The target was a bacterial protein containing a CdiI immunity domain, and the sequence used may cover only that domain.

Target sequence: MPYYSEIHYWLSTYCNVGSSDQRAVETFVDCETRERVHSLRTQLYAVSQGKYDEEEFIRQLGRERKNRHGSFQAWAKIMLQWIAQYSRN

The binder was a nanobody, numbered sequentially along its chain.

Starting sequence: QVQLVESGGRLVQTGGSLRLSCAASGDTSRIHVVGWFRQAPGKEREFVAAIILSDGDLYYADSVAGRFTISRDNAKNTVALQMNSLKPEDTAIYYCAAIVLYSVSNRKKYWGQGTQVTVSS

Co-folded model of the target and the binder:
Amino acid sequence: MPYYSEIHYWLSTYCNVGSSDQRAVETFVDCETRERVHSLRTQLYAVSQGKYDEEEFIRQLGRERKNRHGSFQAWAKIMLQWIAQYSRN
Amino acid sequence: QVQLVESGGRLVQTGGSLRLSCAASGDTSRIHVVGWFRQAPGKEREFVAAIILSDGDLYYADSVAGRFTISRDNAKNTVALQMNSLKPEDTAIYYCAAIVLYSVSNRKKYWGQGTQVTVSS
């Protein structure tokens, strides 16, 4: 299964205690290069299409995002919506 | 318009410390994020640290977490980067940037001119 390095980078760098996923995405888009934002979008799109290992994602991300959104696919779709919202200029 | 001026960059030895400062002027009322970025020769500019001015939330790149501290000096309208335990890999031009929020989808980034940090081995 692919290792989603940009999702991991986003998680480790921007998902601090007290930060929502939405705030973490907003800050990522504000602070990172267009190329890095594109890489994160590409990986989230793959997840939104079901191209991920469920057990591996639970190990890396925990269960909370799956529980909150119903699936990692649904979580990824919402993440993509936020990236689009914050990337418009 | 927002103007940013970095200061504090210089030559230091491995293991040393430096404090960088970023002074903002102009129309500063809409600044949402102040961040530090760096660019080493032959490399792309990379994120170092950021502070969200409305709530004080702090963000750090993995390579600097635990060694660098970003902070805000409200009295001087400045943001500082305290850099401890410096390594040769930290050698770069350090840039301050401000993200100004006009709307959720209309954001503008302003850059300072940069300050050189050189860490000798």

The target's site was mostly helical. It included T13, Y14, T27 and C31, the charged R23, E26 and D30, loop residues N16 and S19, and the stretch from Q85 to N89. All structures and binding outcomes here were computed, and none was measured.

## Design 1

The edit was Y59Q, in the binder's CDR2. Y59 had rested against target Y14 and T27 and hydrogen-bonded to S19. Following this edit, the binder was predicted to bind far less tightly than the start. No reliable pose emerged, perhaps because flexible glutamine replaced the ring's broad contact poorly.

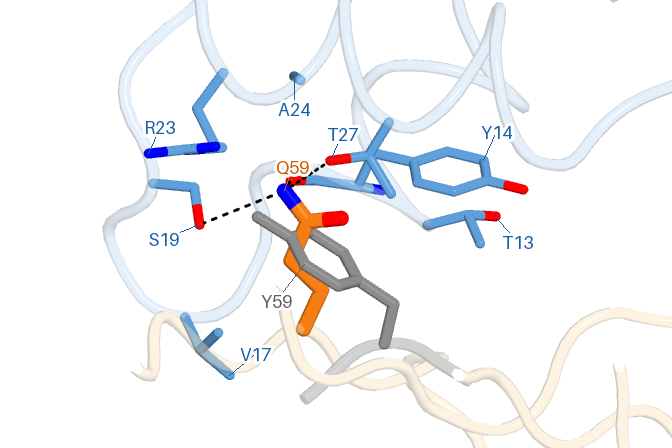
Y59Q near target Y14, S19 and T27, with the old side chain gray, the new one orange and target residues blue. Only one of the repeated predictions is pictured each time, with dashes for its possible hydrogen bonds; the description keeps to bonds found in a majority of the models.

## Design 2

I99S, S105E and R107H changed CDR3. Binder I99 had contacted target D30, S105 had contacted R88, and R107 had formed salt bridges with E26 and D30 while also reaching Y86 and N89. As a result of these edits, much predicted affinity was lost. The binder could not be placed reliably. Histidine, shorter and mostly neutral, probably could not keep the bridges, though no edit was isolated.

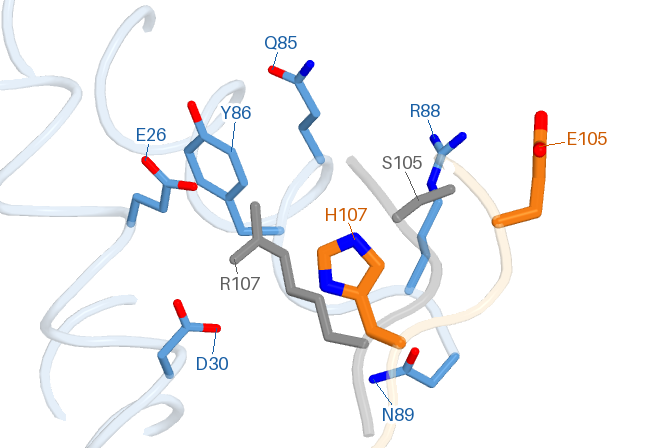
R107H and S105E, overlaid on the earlier pose, near target E26, D30 and R88.

## Design 3

The edits were D57E, L101K and K108E. Binder D57 had bridged to target R23, while L101 and K108 had no steady contacts. With these edits, predicted binding went up, and all three were carried forward.

E57 kept the bridge and added a hydrogen bond to target S19, K101 paired with E26, and E108 made no steady contact. Glutamate's longer reach and lysine's matching charge were both plausible contributors.

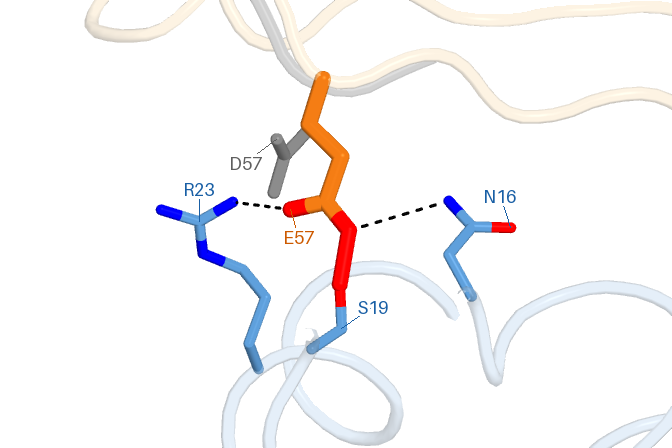
D57E beside target N16, S19 and R23.

## Design 4

Y59I came with S105H and N106T. Binder Y59 had lain against target Y14 and T27, now hydrogen-bonding to the latter; S105 had met R88, and N106 had grazed R88 and N89. These edits yielded a much looser predicted binder than the running best. With no trustworthy pose, a poor fit for branched isoleucine was only one possible cause.

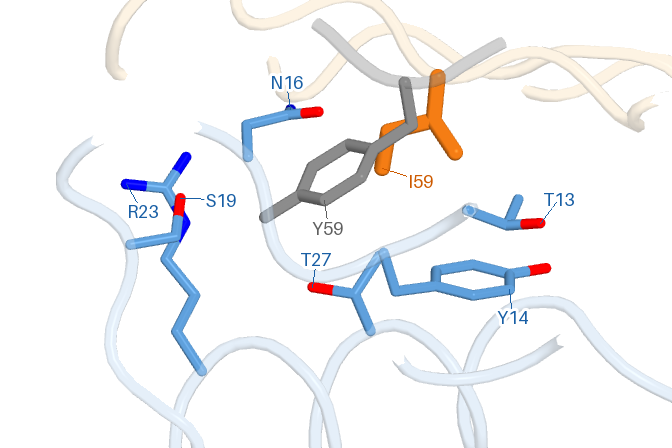
Y59I near target Y14 and T27.

## Design 5

L58Q and Y59N changed neighbors in CDR2. Binder L58 had hydrogen-bonded through its backbone to target N16, and Y59 had contacted Y14 and T27. The binder was predicted to outperform the running best, and both edits were kept.

Q58 retained the backbone bond. N59 still touched target Y14 and hydrogen-bonded to the backbone of T13 and Y14, while binder I52 gained contact with R23. Asparagine's short amide may have suited that backbone better than the longer glutamine of design 1, although L58Q could have contributed.

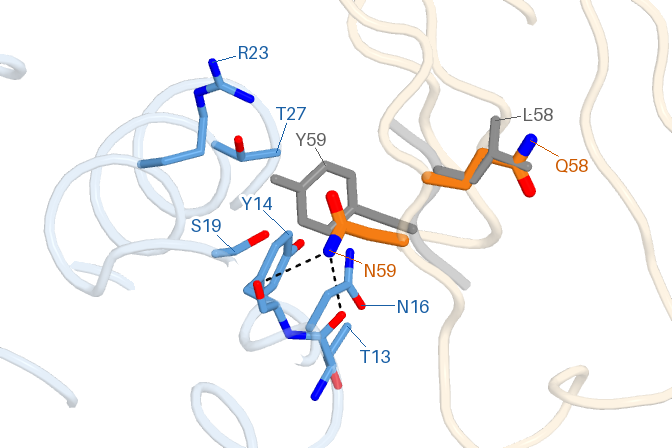
Y59N and L58Q near target T13, Y14 and N16.

## Design 6

The edits were A50L and N59V. Binder A50 had brushed target C31, and N59 had bonded to the backbone of T13 and Y14. Following these edits, the binder was expected to bind far less tightly. Its placement was uncertain. Valine could not make the amide's hydrogen bonds, and leucine may have crowded C31.

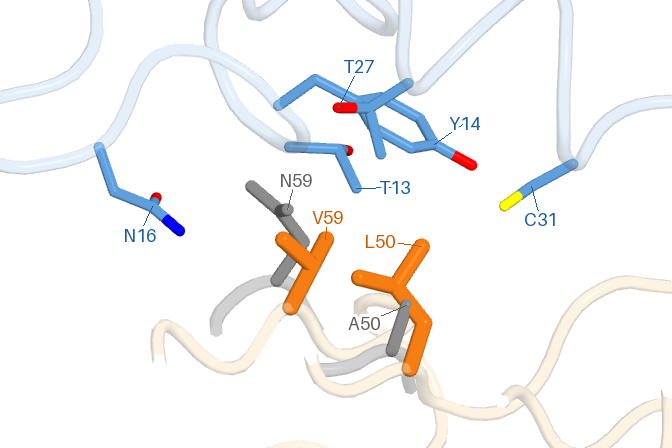
N59V and A50L near target T13, Y14 and C31.

## Design 7

D55G removed the binder side chain that had formed a second salt bridge with target R23. As a result, predicted affinity fell sharply. G55 made no steady contact, and binder E57 lost its hydrogen bonds to target N16 and S19. The aspartate thus seemed both to pair with R23 and to steady the surrounding loop.

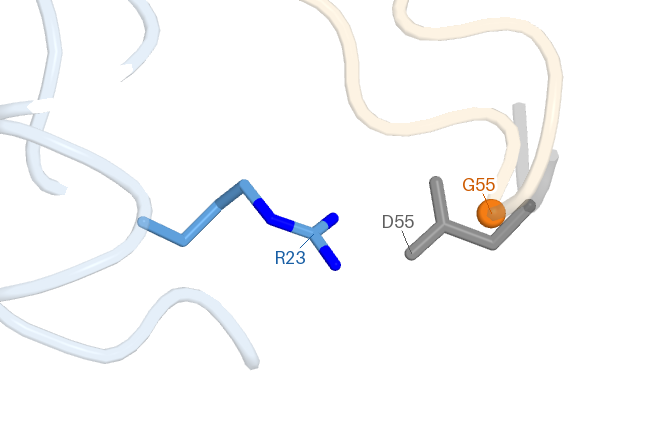
D55G beside target R23.

## Design 8

N59Y restored the original tyrosine, alongside I99H and V104T. Binder N59 had bonded to the target backbone at T13 and Y14, I99 had contacted D30, and V104 had sat against Q85 and Y86. With these edits, predicted binding went far down, and no dependable pose remained. Tyrosine had been tolerated earlier, which cast suspicion on the two more polar CDR3 residues without settling the cause.

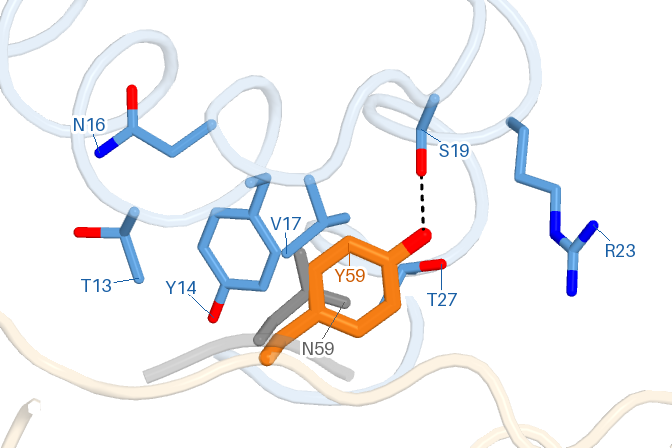
N59Y near target T13, Y14 and T27.

## Design 9

R107I replaced the binder arginine that had lain against target E26 and D30 and bridged to both. This edit yielded a far looser predicted binder. No clear binding arrangement was found. Isoleucine offered neither the charge nor the reach, suggesting that nonpolar contact alone could not satisfy this acidic patch.

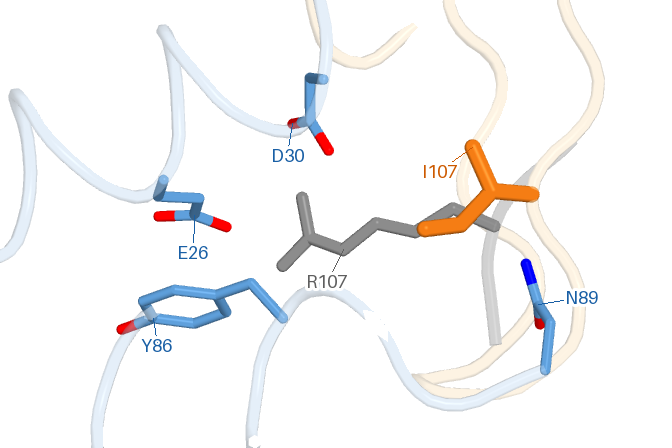
R107I near target E26, D30 and Y86.

## Design 10

The edits were I52E, S54E and V104R. Binder I52 had leaned on target R23, S54 had skimmed it, and V104 had contacted Q85 and Y86. The binder was predicted to underperform the running best by a wide margin. Without a reliable pose, the cause stayed open. More acids beside binder D55 and E57 may have repelled one another, or arginine may have been too large at 104.

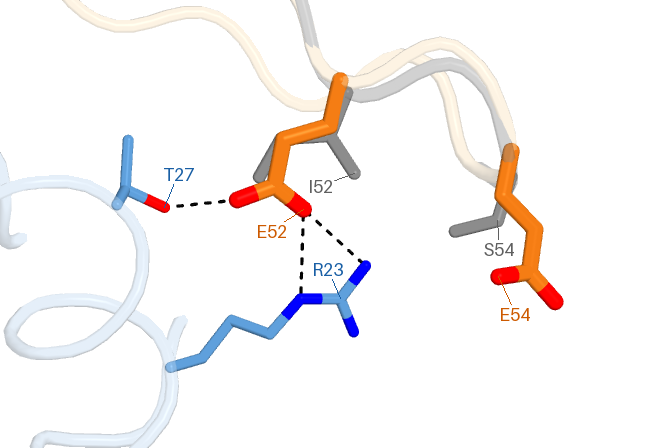
I52E and S54E near target R23 and T27.

## Design 11

S105D accompanied R107T. Binder S105 had touched target R88, and R107 had paired with E26 and D30. Following these edits, the binder was predicted to bind much less tightly. It had no well-defined pose. Aspartate might have complemented R88, but any such benefit was probably outweighed by the loss of arginine's bridges.

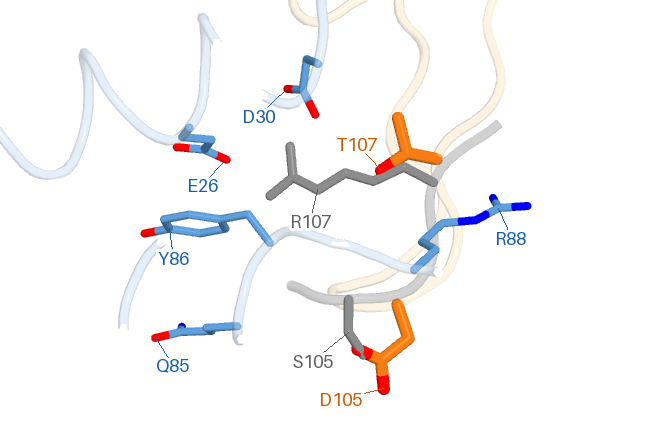
R107T and S105D near target E26, D30 and R88.

## Design 12

The edits were I99N, K101R and S105D. Binder I99 had rested on target D30, K101 had bridged to E26, and S105 had met R88. As a result of these edits, a great deal of predicted affinity was lost. No pose could be trusted. K101R preserved the charge, so losing isoleucine's nonpolar bulk or adding an acid at 105 seemed likelier causes.

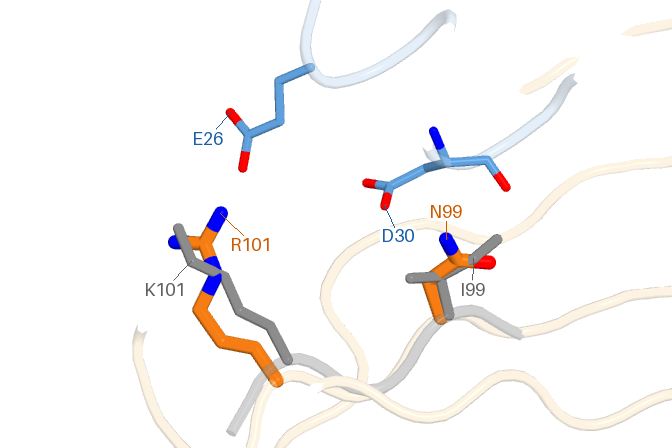
I99N and K101R, overlaid on the earlier pose, near target E26 and D30.

## Design 13

S54N changed a binder residue that had only grazed target R23. With this edit, predicted binding stayed about level, and the running best was retained. N54 touched R23 just as lightly, suggesting that either small polar residue could sit at this edge of the interface.

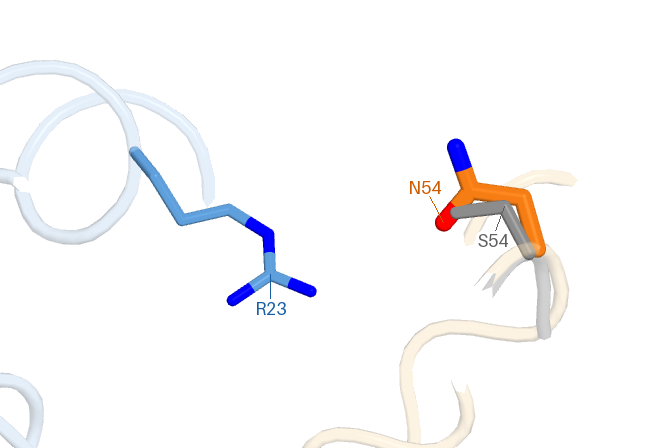
S54N beside target R23.

## Design 14

R107N put a neutral amide in place of the binder arginine bridging target E26 and D30. It yielded a much looser predicted binder. N107 hydrogen-bonded to target D30 and made a backbone hydrogen bond with R88. Binder K101 gained a bridge to D30, while binder H32 lost its hydrogen bond to E26. These rearrangements apparently could not replace one long cation engaging both acids.

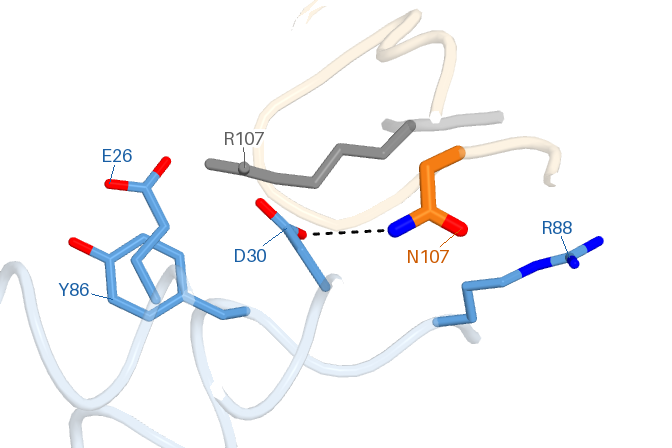
R107N near target E26, D30 and R88.

## Design 15

The edit was N59F. Binder N59 had touched target Y14 and bonded to the backbone of T13 and Y14. The binder was predicted to outperform the running best, and the edit was carried forward.

F59 gave up those hydrogen bonds and settled against target Y14 and T27, as the original tyrosine had. Burying a nonpolar ring was probably worth more than the amide's bonds, and it left no hydroxyl needing a partner.

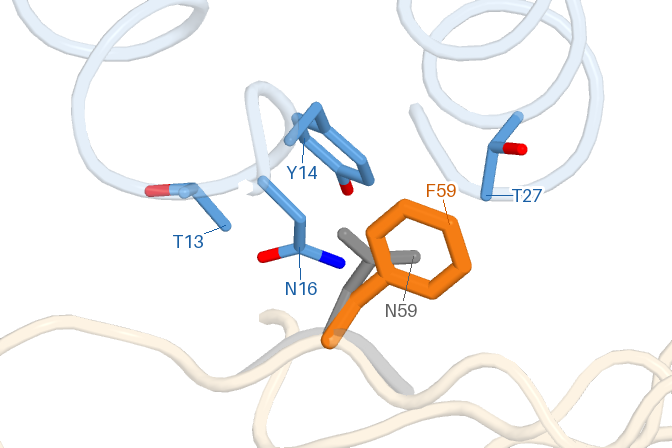
N59F near target T13, Y14 and T27.

## Design 16

The edits were Q58V, I99L and K109S. Binder Q58 had made a backbone bond to target N16, I99 had contacted D30, and K109 had hydrogen-bonded to the backbone of D30 and C31. Following these edits, the binder was expected to bind far less tightly. The complex could not be modelled reliably. Serine was probably too short for lysine's bonds, though either other edit could have mattered.

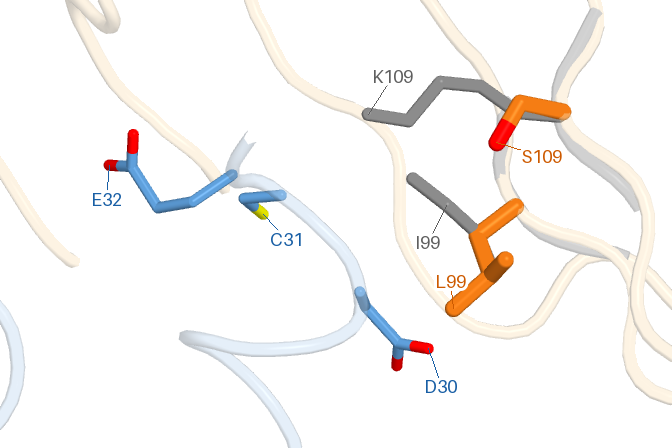
I99L and K109S, overlaid on the earlier pose, near target D30, C31 and E32.

## Design 17

A50M came with E57D and S105K. Binder A50 had brushed target C31, E57 had engaged N16, S19 and R23, and S105 had lightly touched Q85, R88 and N89. As a result of these edits, predicted affinity dropped steeply. No convincing pose was obtained. Crowding at C31, shorter reach at 57 and repulsion from R88 were all possible reasons.

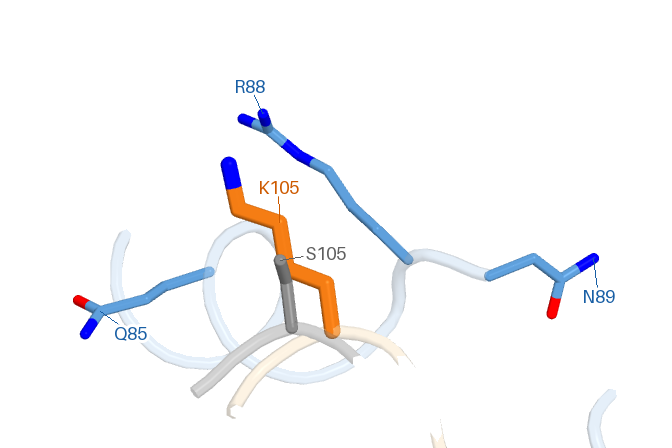
S105K near target Q85, R88 and N89.

## What the predictions favored

The overall best was design 15, predicted to bind far better than the start. It carried D57E, L58Q, Y59F, L101K and K108E.

Final sequence: QVQLVESGGRLVQTGGSLRLSCAASGDTSRIHVVGWFRQAPGKEREFVAAIILSDGEQFYADSVAGRFTISRDNAKNTVALQMNSLKPEDTAIYYCAAIVKYSVSNREKYWGQGTQVTVSS

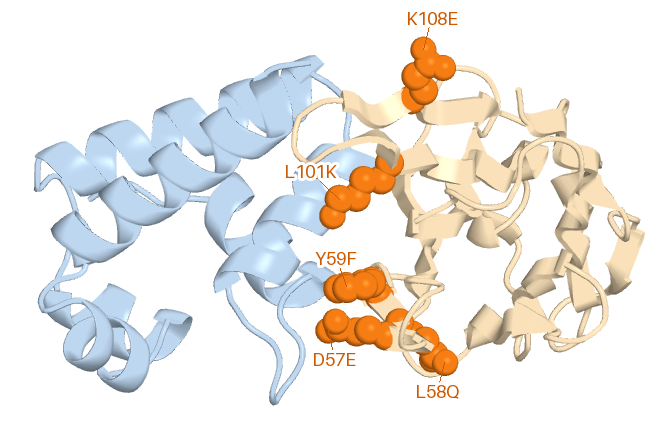
The final complex, with the target pale blue, the binder pale orange and side chains differing from the start as orange spheres.

The predictions favored matching charges in two places. Target R23 was best served by binder D55 and E57, the latter also reaching N16 and S19. Target E26 and D30 called for arginine at binder 107, with K101 also pairing with E26 and K109 bonding to the backbone of D30 and C31.

Target Y14 and T27 favored phenylalanine at binder 59, with asparagine a workable alternative through backbone bonds. Framework F37 and F47, never edited, covered target C31, and F47 also met T13 and Y14. Binder I52, I99 and V104 supplied nonpolar contacts with target R23, D30 and the Q85/Y86 pair, respectively.

The clearest things to avoid were losing the charge at binder 55 or 107 and placing glutamine at 59. Larger residues at 50 and replacements at 99, 104 or 105 also accompanied much weaker predicted binding, but only in combined edits, so those cautions were less certain.